Designing a nanobody against an Spx/MgsR regulator

How does a binder cover greasy side chains while satisfying the charged and polar groups around them? That is the problem at this largely helical site on an Spx/MgsR family transcriptional regulator from Bacillota, where leucines and methionines lie among amides, acids and bases. All structures and outcomes here are computed, not measured.

Target: MALLFIEYPKCSTCQKAKRWLDSRAIAYEDRHIVEENPTEEELTAWIQKSGMPIKKFWNTSGQLYRQMELSRKLPEMSLEDQIKLLSTNGMLCKRPILVGEDFVLTGFREKEWEERISR

Starting nanobody: EVQLVESGGGLVQPGGSLRLSCAASGFTVRSYIMGWFRQAPGQEREFVAWIAEISSLIYYSDSAKGRFTISRDNAKNTVYLQMNSLKPEDTGVYFCAKVGRSSDDSDDGLSWGQGTQVTVSS

Backbone model:
Amino acid sequence: MALLFIEYPKCSTCQKAKRWLDSRAIAYEDRHIVEENPTEEELTAWIQKSGMPIKKFWNTSGQLYRQMELSRKLPEMSLEDQIKLLSTNGMLCKRPILVGEDFVLTGFREKEWEERISR
Amino acid sequence: EVQLVESGGGLVQPGGSLRLSCAASGFTVRSYIMGWFRQAPGQEREFVAWIAEISSLIYYSDSAKGRFTISRDNAKNTVYLQMNSLKPEDTGVYFCAKVGRSSDDSDDGLSWGQGTQVTVSS
């Protein structure tokens, strides 16, 4: 039952999540979101497994999101095209992403992670 | 070394057209989101257009929509901005930009060229 932890090492939120995982001796595969960015196939599967809207997978507070005016563009795009765009550049993706057997989480919220992993 | 060299600017009368070119070196334009920005004197740099790795994904600012066209020639490693129906308010320095993928080996945001001057005046 391996967890996949997809993260940007220089991101403070990712660092907090990693320390949280390590402090609880939780095993995971560590993956760099930029160097091994999510593929279209992965994103499609993860969005479906997560039950979350695709917006939760976008780095909406990021500089690229603002500079590319994605808040205005994304509503015009199909789900398929949004997934394609997300798969082009890992800096566009919300991080960290935690992929479990029956769940996917984006961003780090300690209570949310505790509920999904402690069981 | 990443370099972006804009060209094709100049003086044109209102209603005229210009085609800007951005020759890239040190990376392949096919693999990156590319954009155009502009800056008028005394103003902040503003977004004009971007084109994703998938050429069907293109976005324009409200001021550019309908008049400007961004395109890419992967064989020439070059990005273009076709500007039609030019207005005096389009005057400024136009910058090509590469959207970065890494923070330490390049930027966290955008890499810029030196710009090319566009002046729309009668």
């Amino acid at each position: 039952m391996a967890l996949l932890f997809i993260e940007y090492p220089k991101c403070s939120t990712c660092q907090k999540a990693k320390r949280w995982l390590d402090s609880r001796a939780i095993a995971y595969e560590d993956r760099h979101i930029v160097e091994e960015n999510p593929t279209e196939e992965e994103l499609t599967a993860w969005i479906q497994k997560s039950g979350m809207p695709i917006k939760k997978f976008w780095n909406t507070s990021g500089q690229l999101y603002r500079q590319m005016e994605l808040s205005r563009k994304l509503p015009e795009m199909s789900l398929e095209d949004q997934i394609k765009l997300l798969s082009t550049n890992g800096m566009l993706c919300k991080r960290p992403i935690l992929v479990g057997e029956d769940f996917v989480l984006t961003g780090f919220r300690e209570k949310e992670w505790e509920e999904r992993i402690s069981r | 070394e990443v370099q972006l060299v804009e060209s094709g600017g100049g003086l044109v009368q209102p209603g005229g057209s210009l085609r800007l070119s951005c020759a890239a070196s040190g990376f392949t334009v096919r693999s990156y989101i590319m954009g155009w920005f502009r800056q008028a004197p005394g103003q902040e740099r503003e977004f004009v257009a971007w084109i994703a790795e998938i050429s069907s994904l293109i976005y324009y600012s409200d001021s550019a929509k309908g008049r400007f066209t961004i395109s890419r020639d992967n064989a020439k490693n070059t990005v273009y901005l076709q500007m039609n129906s030019l207005k005096p308010e389009d005057t400024g320095v136009y910058f090509c930009a590469k959207v970065g993928r890494s923070s330490d080996d390049s930027d966290d945001g955008l890499s810029w060229g030196q710009g090319t001057q566009v002046t729309v005046s009668s």

Numbering runs sequentially along each chain, not by an antibody scheme. Residues belong to the nanobody unless marked as the target's. Each round edits the running best, initially the starting design, and is compared with it; only improvements carry forward.

We begin in CDR2, where I54 grazes target K84 and T88, and L57 rests on target D81 and L85. Do I54W and L57K leave predicted binding intact?

Result: No, they impair it severely. No reliable pose emerges. A charge beside target L85 may be costly, but so may the bulky tryptophan.

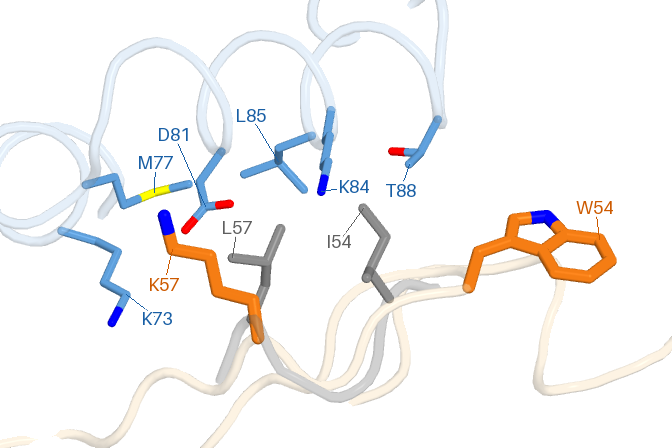
I54W and L57K on the earlier pose near target D81, K84, L85 and T88, with old side chains gray, new ones orange and target residues blue. Throughout, dashed lines are the polar contacts of just the one model drawn; a bond that most other predictions lack is treated as absent in the text.

In CDR3, the G100 backbone hydrogen-bonds to target N89, while S102 brushes target Y8 and V34. What verdict would you give G100S with S102R?

Result: Neutral; predicted binding is about flat. S100 keeps the backbone bond, and R102 forms a salt bridge with target E35. Such a bridge may barely repay the cost of shedding water.

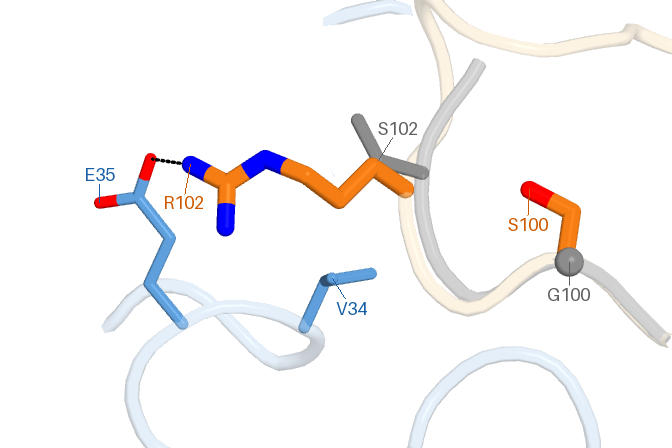
G100S and S102R with target V34 and E35.

I33 in CDR1 lies against target M68, and E53 in CDR2 against target T88. Up, down or flat: where do I33S and E53K send predicted binding?

Result: Down. The pose shifts, with S33 hydrogen-bonding to the target's T88 backbone and K53 to its N37. W50 loses its bond to the backbone of target M68 and its contact with target L70, losses the new bonds apparently cannot offset.

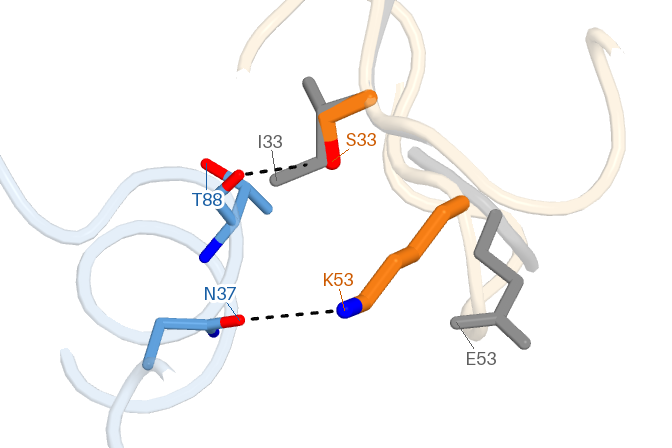
I33S and E53K with target N37 and T88, the old binder overlaid on the new pose.

With I33 still on target M68 and I54 skimming target K84 and T88, does modelled binding survive I33T and I54G?

Result: No, it falls sharply. The binder cannot be placed with confidence. A polar threonine may suit the methionine poorly, though this round cannot separate the edits.

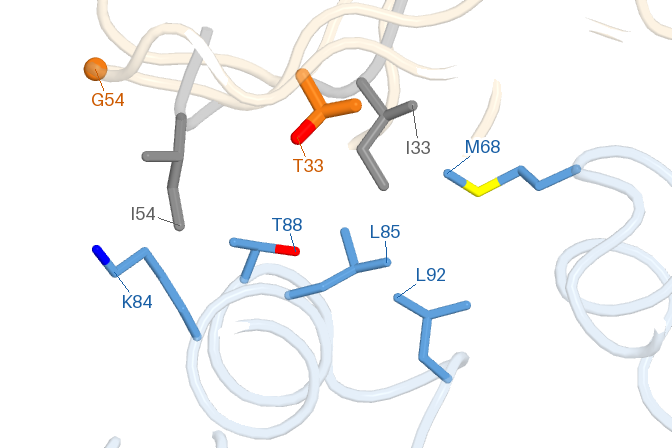
I33T and I54G near target M68, K84 and T88.

I58 in CDR2 has no steady partner, and G100 bonds through its backbone to target N89. How would you judge I58T with G100E?

Result: Unfavourable; predicted binding drops steeply. With no trustworthy pose, contacts cannot tell us why.

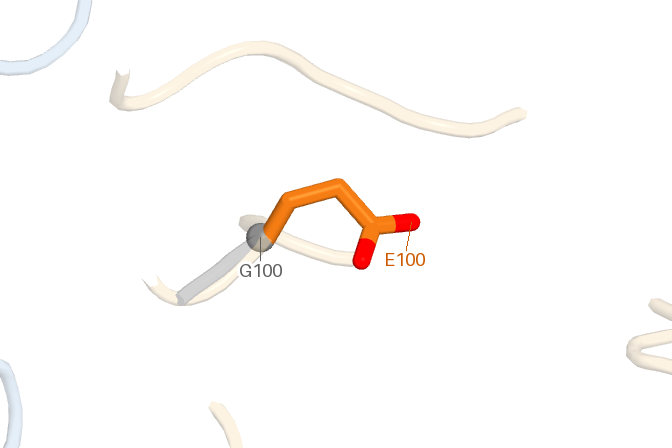
G100E on the earlier pose, with no target residue near enough to draw.

In CDR2, A52 just reaches target L85, and L57 covers target D81 and L85. Is predicted binding up, down or flat with A52V and L57W?

Result: Down. V52 meets target T88, while W57 lies on target D81 and K84. I33 leaves target M68, and W50 loses its hydrogen bond there. The added bulk may lever the binder off that methionine.

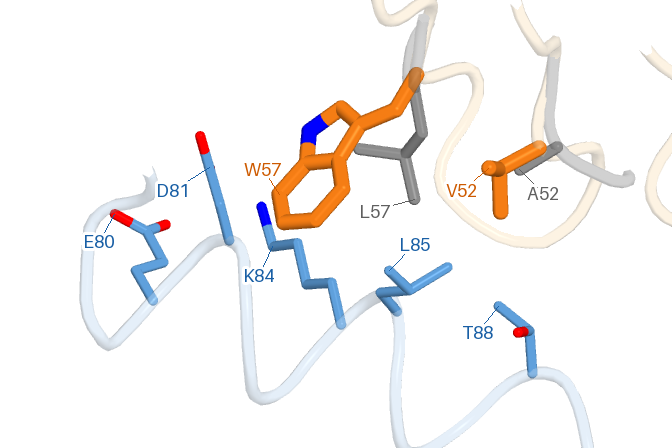
A52V and L57W near target D81, K84, L85 and T88, the old binder overlaid on the new pose.

V29 in CDR1 makes no lasting target contact, and L110 in CDR3 leans on target Q67. Do V29F and L110F preserve predicted binding?

Result: Yes, and they improve it, so both join the running best. F110 spans target L64 and Q67, while F29 stays off the interface. The broad ring at 110 plausibly covers leucine and glutamine together, though F29 could help indirectly.

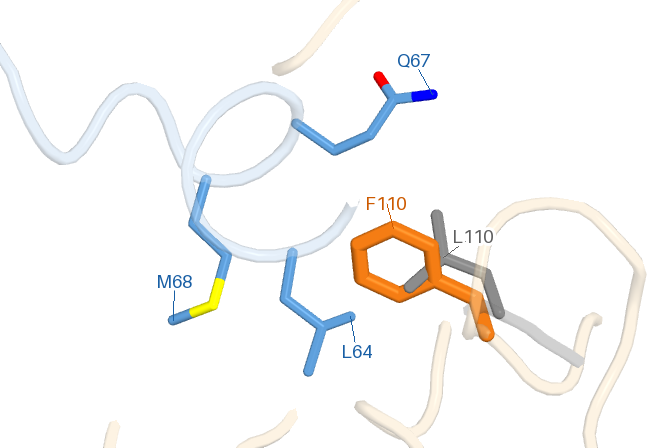
L110F with target L64, Q67 and M68.

A52 now has no steady contact, and D107 in CDR3 grazes target Q63. What is your verdict on A52I with D107E?

Result: Unfavourable; computed binding goes down. I52 settles against target L85 as L57 loses it, and E107 finds no regular partner. A larger residue at 52 may simply crowd its neighbour out.

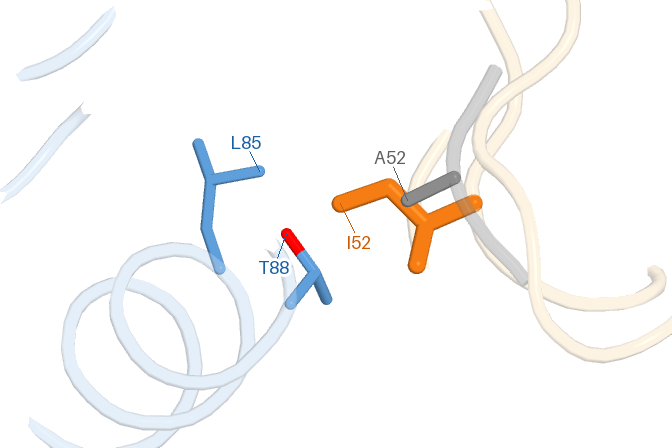
A52I with target L85 and T88.

I54 now rests on target K84, and V99 in CDR3 on target L64 and M68. Up, down or flat: what do I54G and V99A do to predicted binding?

Result: Up, and both edits are kept. G54 lets go of the target, and A99 retains target L64. Meanwhile D108 reaches target M91, and the F110 backbone bonds to target Q67, although Y60 loses a backbone bond to target K73. Smaller side chains may let CDR3 seat more closely. I54G is evidently tolerable here, which casts suspicion on its earlier partner, I33T.

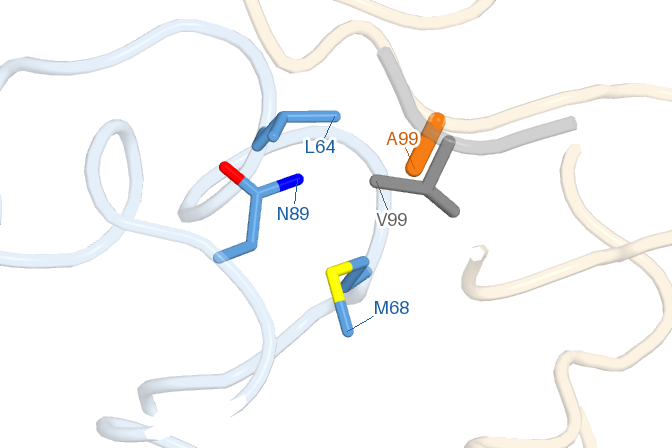
V99A with target L64, M68 and N89.

A52 lightly touches target L85, and D104 in CDR3 forms a salt bridge with target K10. Do A52R and D104I leave modelled binding intact?

Result: No, they damage it badly. No dependable pose remains. Forcing a long, charged side chain toward a leucine could be responsible, as could removing the bridge.

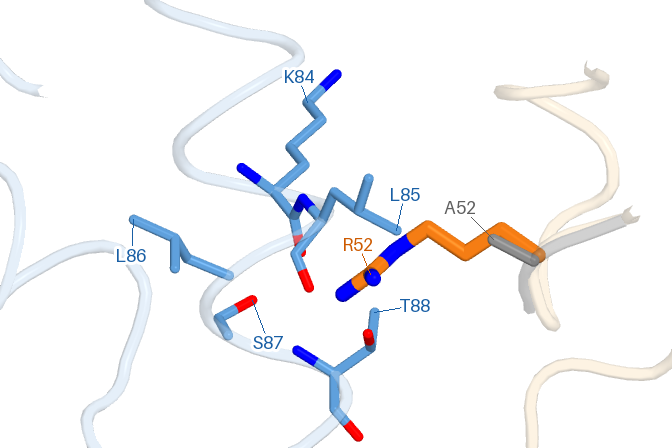
A52R on the earlier pose near target K84, L85 and T88.

The G100 backbone bonds to target N89, while R101 lies against that asparagine and bonds to the backbone of target T88. What verdict would you give G100R with R101K?

Result: Favourable; predicted binding goes up, and the pair enters the running best. R100 and K101 preserve those interactions, while I33 replaces L57 on target L85. The contacts do not clearly explain the gain.

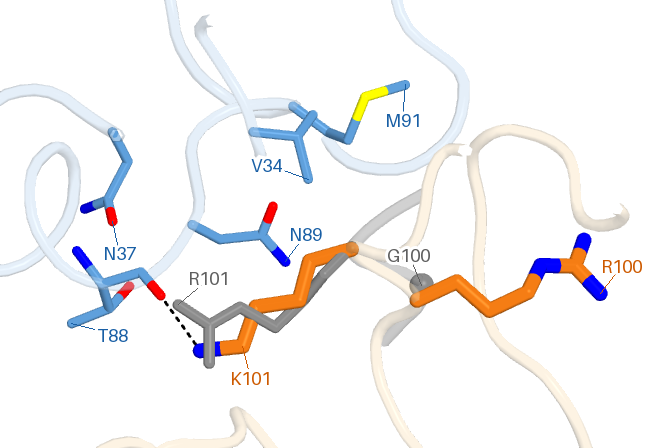
G100R and R101K near target T88, N89 and M91.

L57 now sits on target D81 and K84, and G109 in CDR3 skims target Q63, L64 and Q67. Do L57W and G109Y move predicted binding up, move it down or leave it flat?

Result: Far down. The model finds no convincing pose. Either ring may be too large, particularly where only a glycine stood.

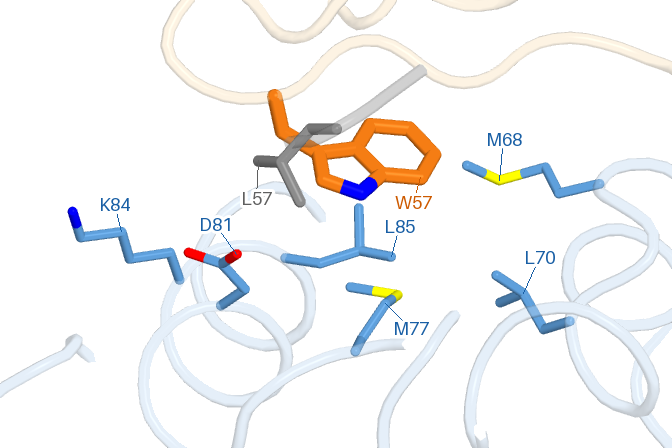
L57W near target D81, K84 and L85.

K101 holds target T88 and N89. D108 nestles against target G62, Q63 and M91 and hydrogen-bonds to the backbone of target Q63 and L64. Does predicted binding withstand K101M and D108L?

Result: No, it weakens. M101 still touches target N89, but L108 only brushes target Q63 and Q67, and both positions lose their hydrogen bonds. Greasy side chains probably leave the target's backbone groups unsatisfied.

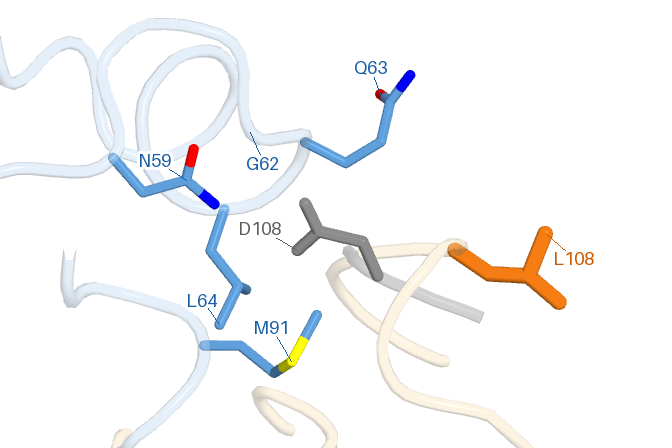
D108L near target G62, Q63, L64 and M91.

S31 in CDR1 grazes target T88, and G109 still skirts target Q63, L64 and Q67. How would you judge S31D with G109F?

Result: Strongly unfavourable; computed binding plunges, and the pose is uncertain. Both aromatic replacements of G109 accompany large losses, suggesting little room there, though neither is tested alone.

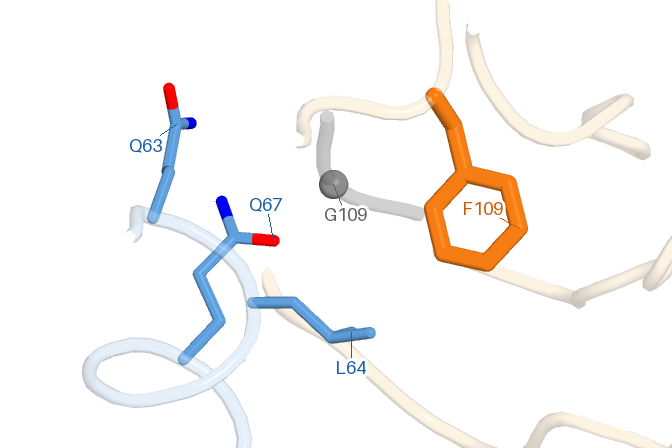
G109F with target Q63, L64 and Q67.

A99 touches target L64, while F110 covers target L64, Q67 and M68 and bonds through its backbone to that glutamine. Up, down or flat: how do the reversions A99V and F110L affect predicted binding?

Result: Far down. V99 regains target M68, but L110 lacks that contact and the backbone bond. D108 also loses target G62 and its bond to target Q63. This suggests that alanine and phenylalanine together help seat CDR3.

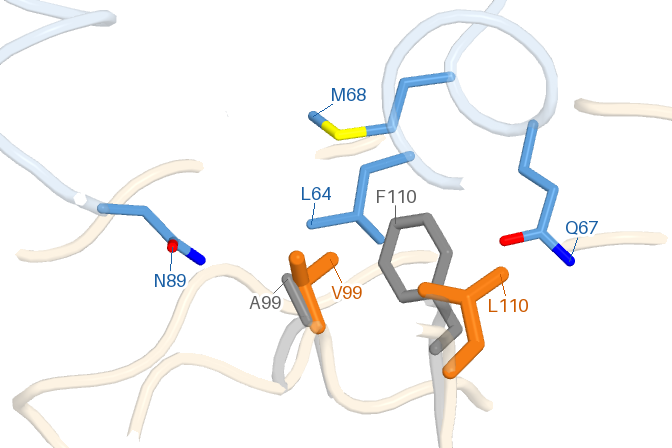
A99V and F110L with target L64, Q67, M68 and N89.

The overall best carries V29F, I54G, V99A, G100R, R101K and L110F. It is predicted to bind far better than the start, with a confidently modelled interface.

Final nanobody: EVQLVESGGGLVQPGGSLRLSCAASGFTFRSYIMGWFRQAPGQEREFVAWIAEGSSLIYYSDSAKGRFTISRDNAKNTVYLQMNSLKPEDTGVYFCAKARKSSDDSDDGFSWGQGTQVTVSS

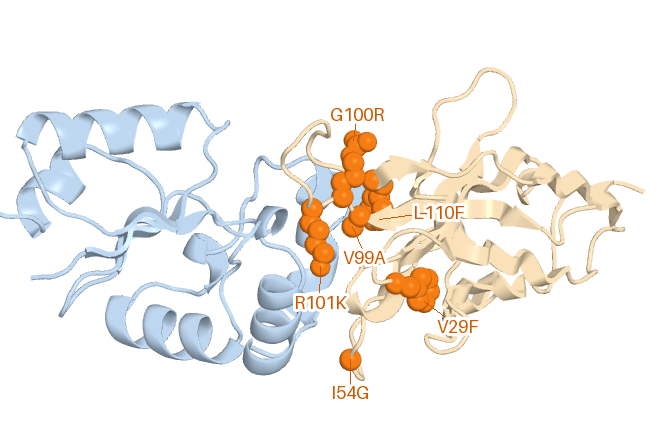
The final complex, with the target pale blue, the binder pale orange and side chains that differ from the start as orange spheres.

So what does this target want? The predictions favour hydrophobic cover for its L64, M68, L70 and L85, supplied by I33, W50 and an aromatic F110 paired with a small A99. Around that core they favour polar partners: D108 and K101 for the target's backbone, the backbone at 100 for target N89, and framework D62 for target R72.

Because the edits come in pairs, the warnings are inferences. The predictions lean against polar residues at 33, anything larger than alanine at 52, tryptophan or lysine at 57, rings at 109, and greasy replacements at 101 and 108 together.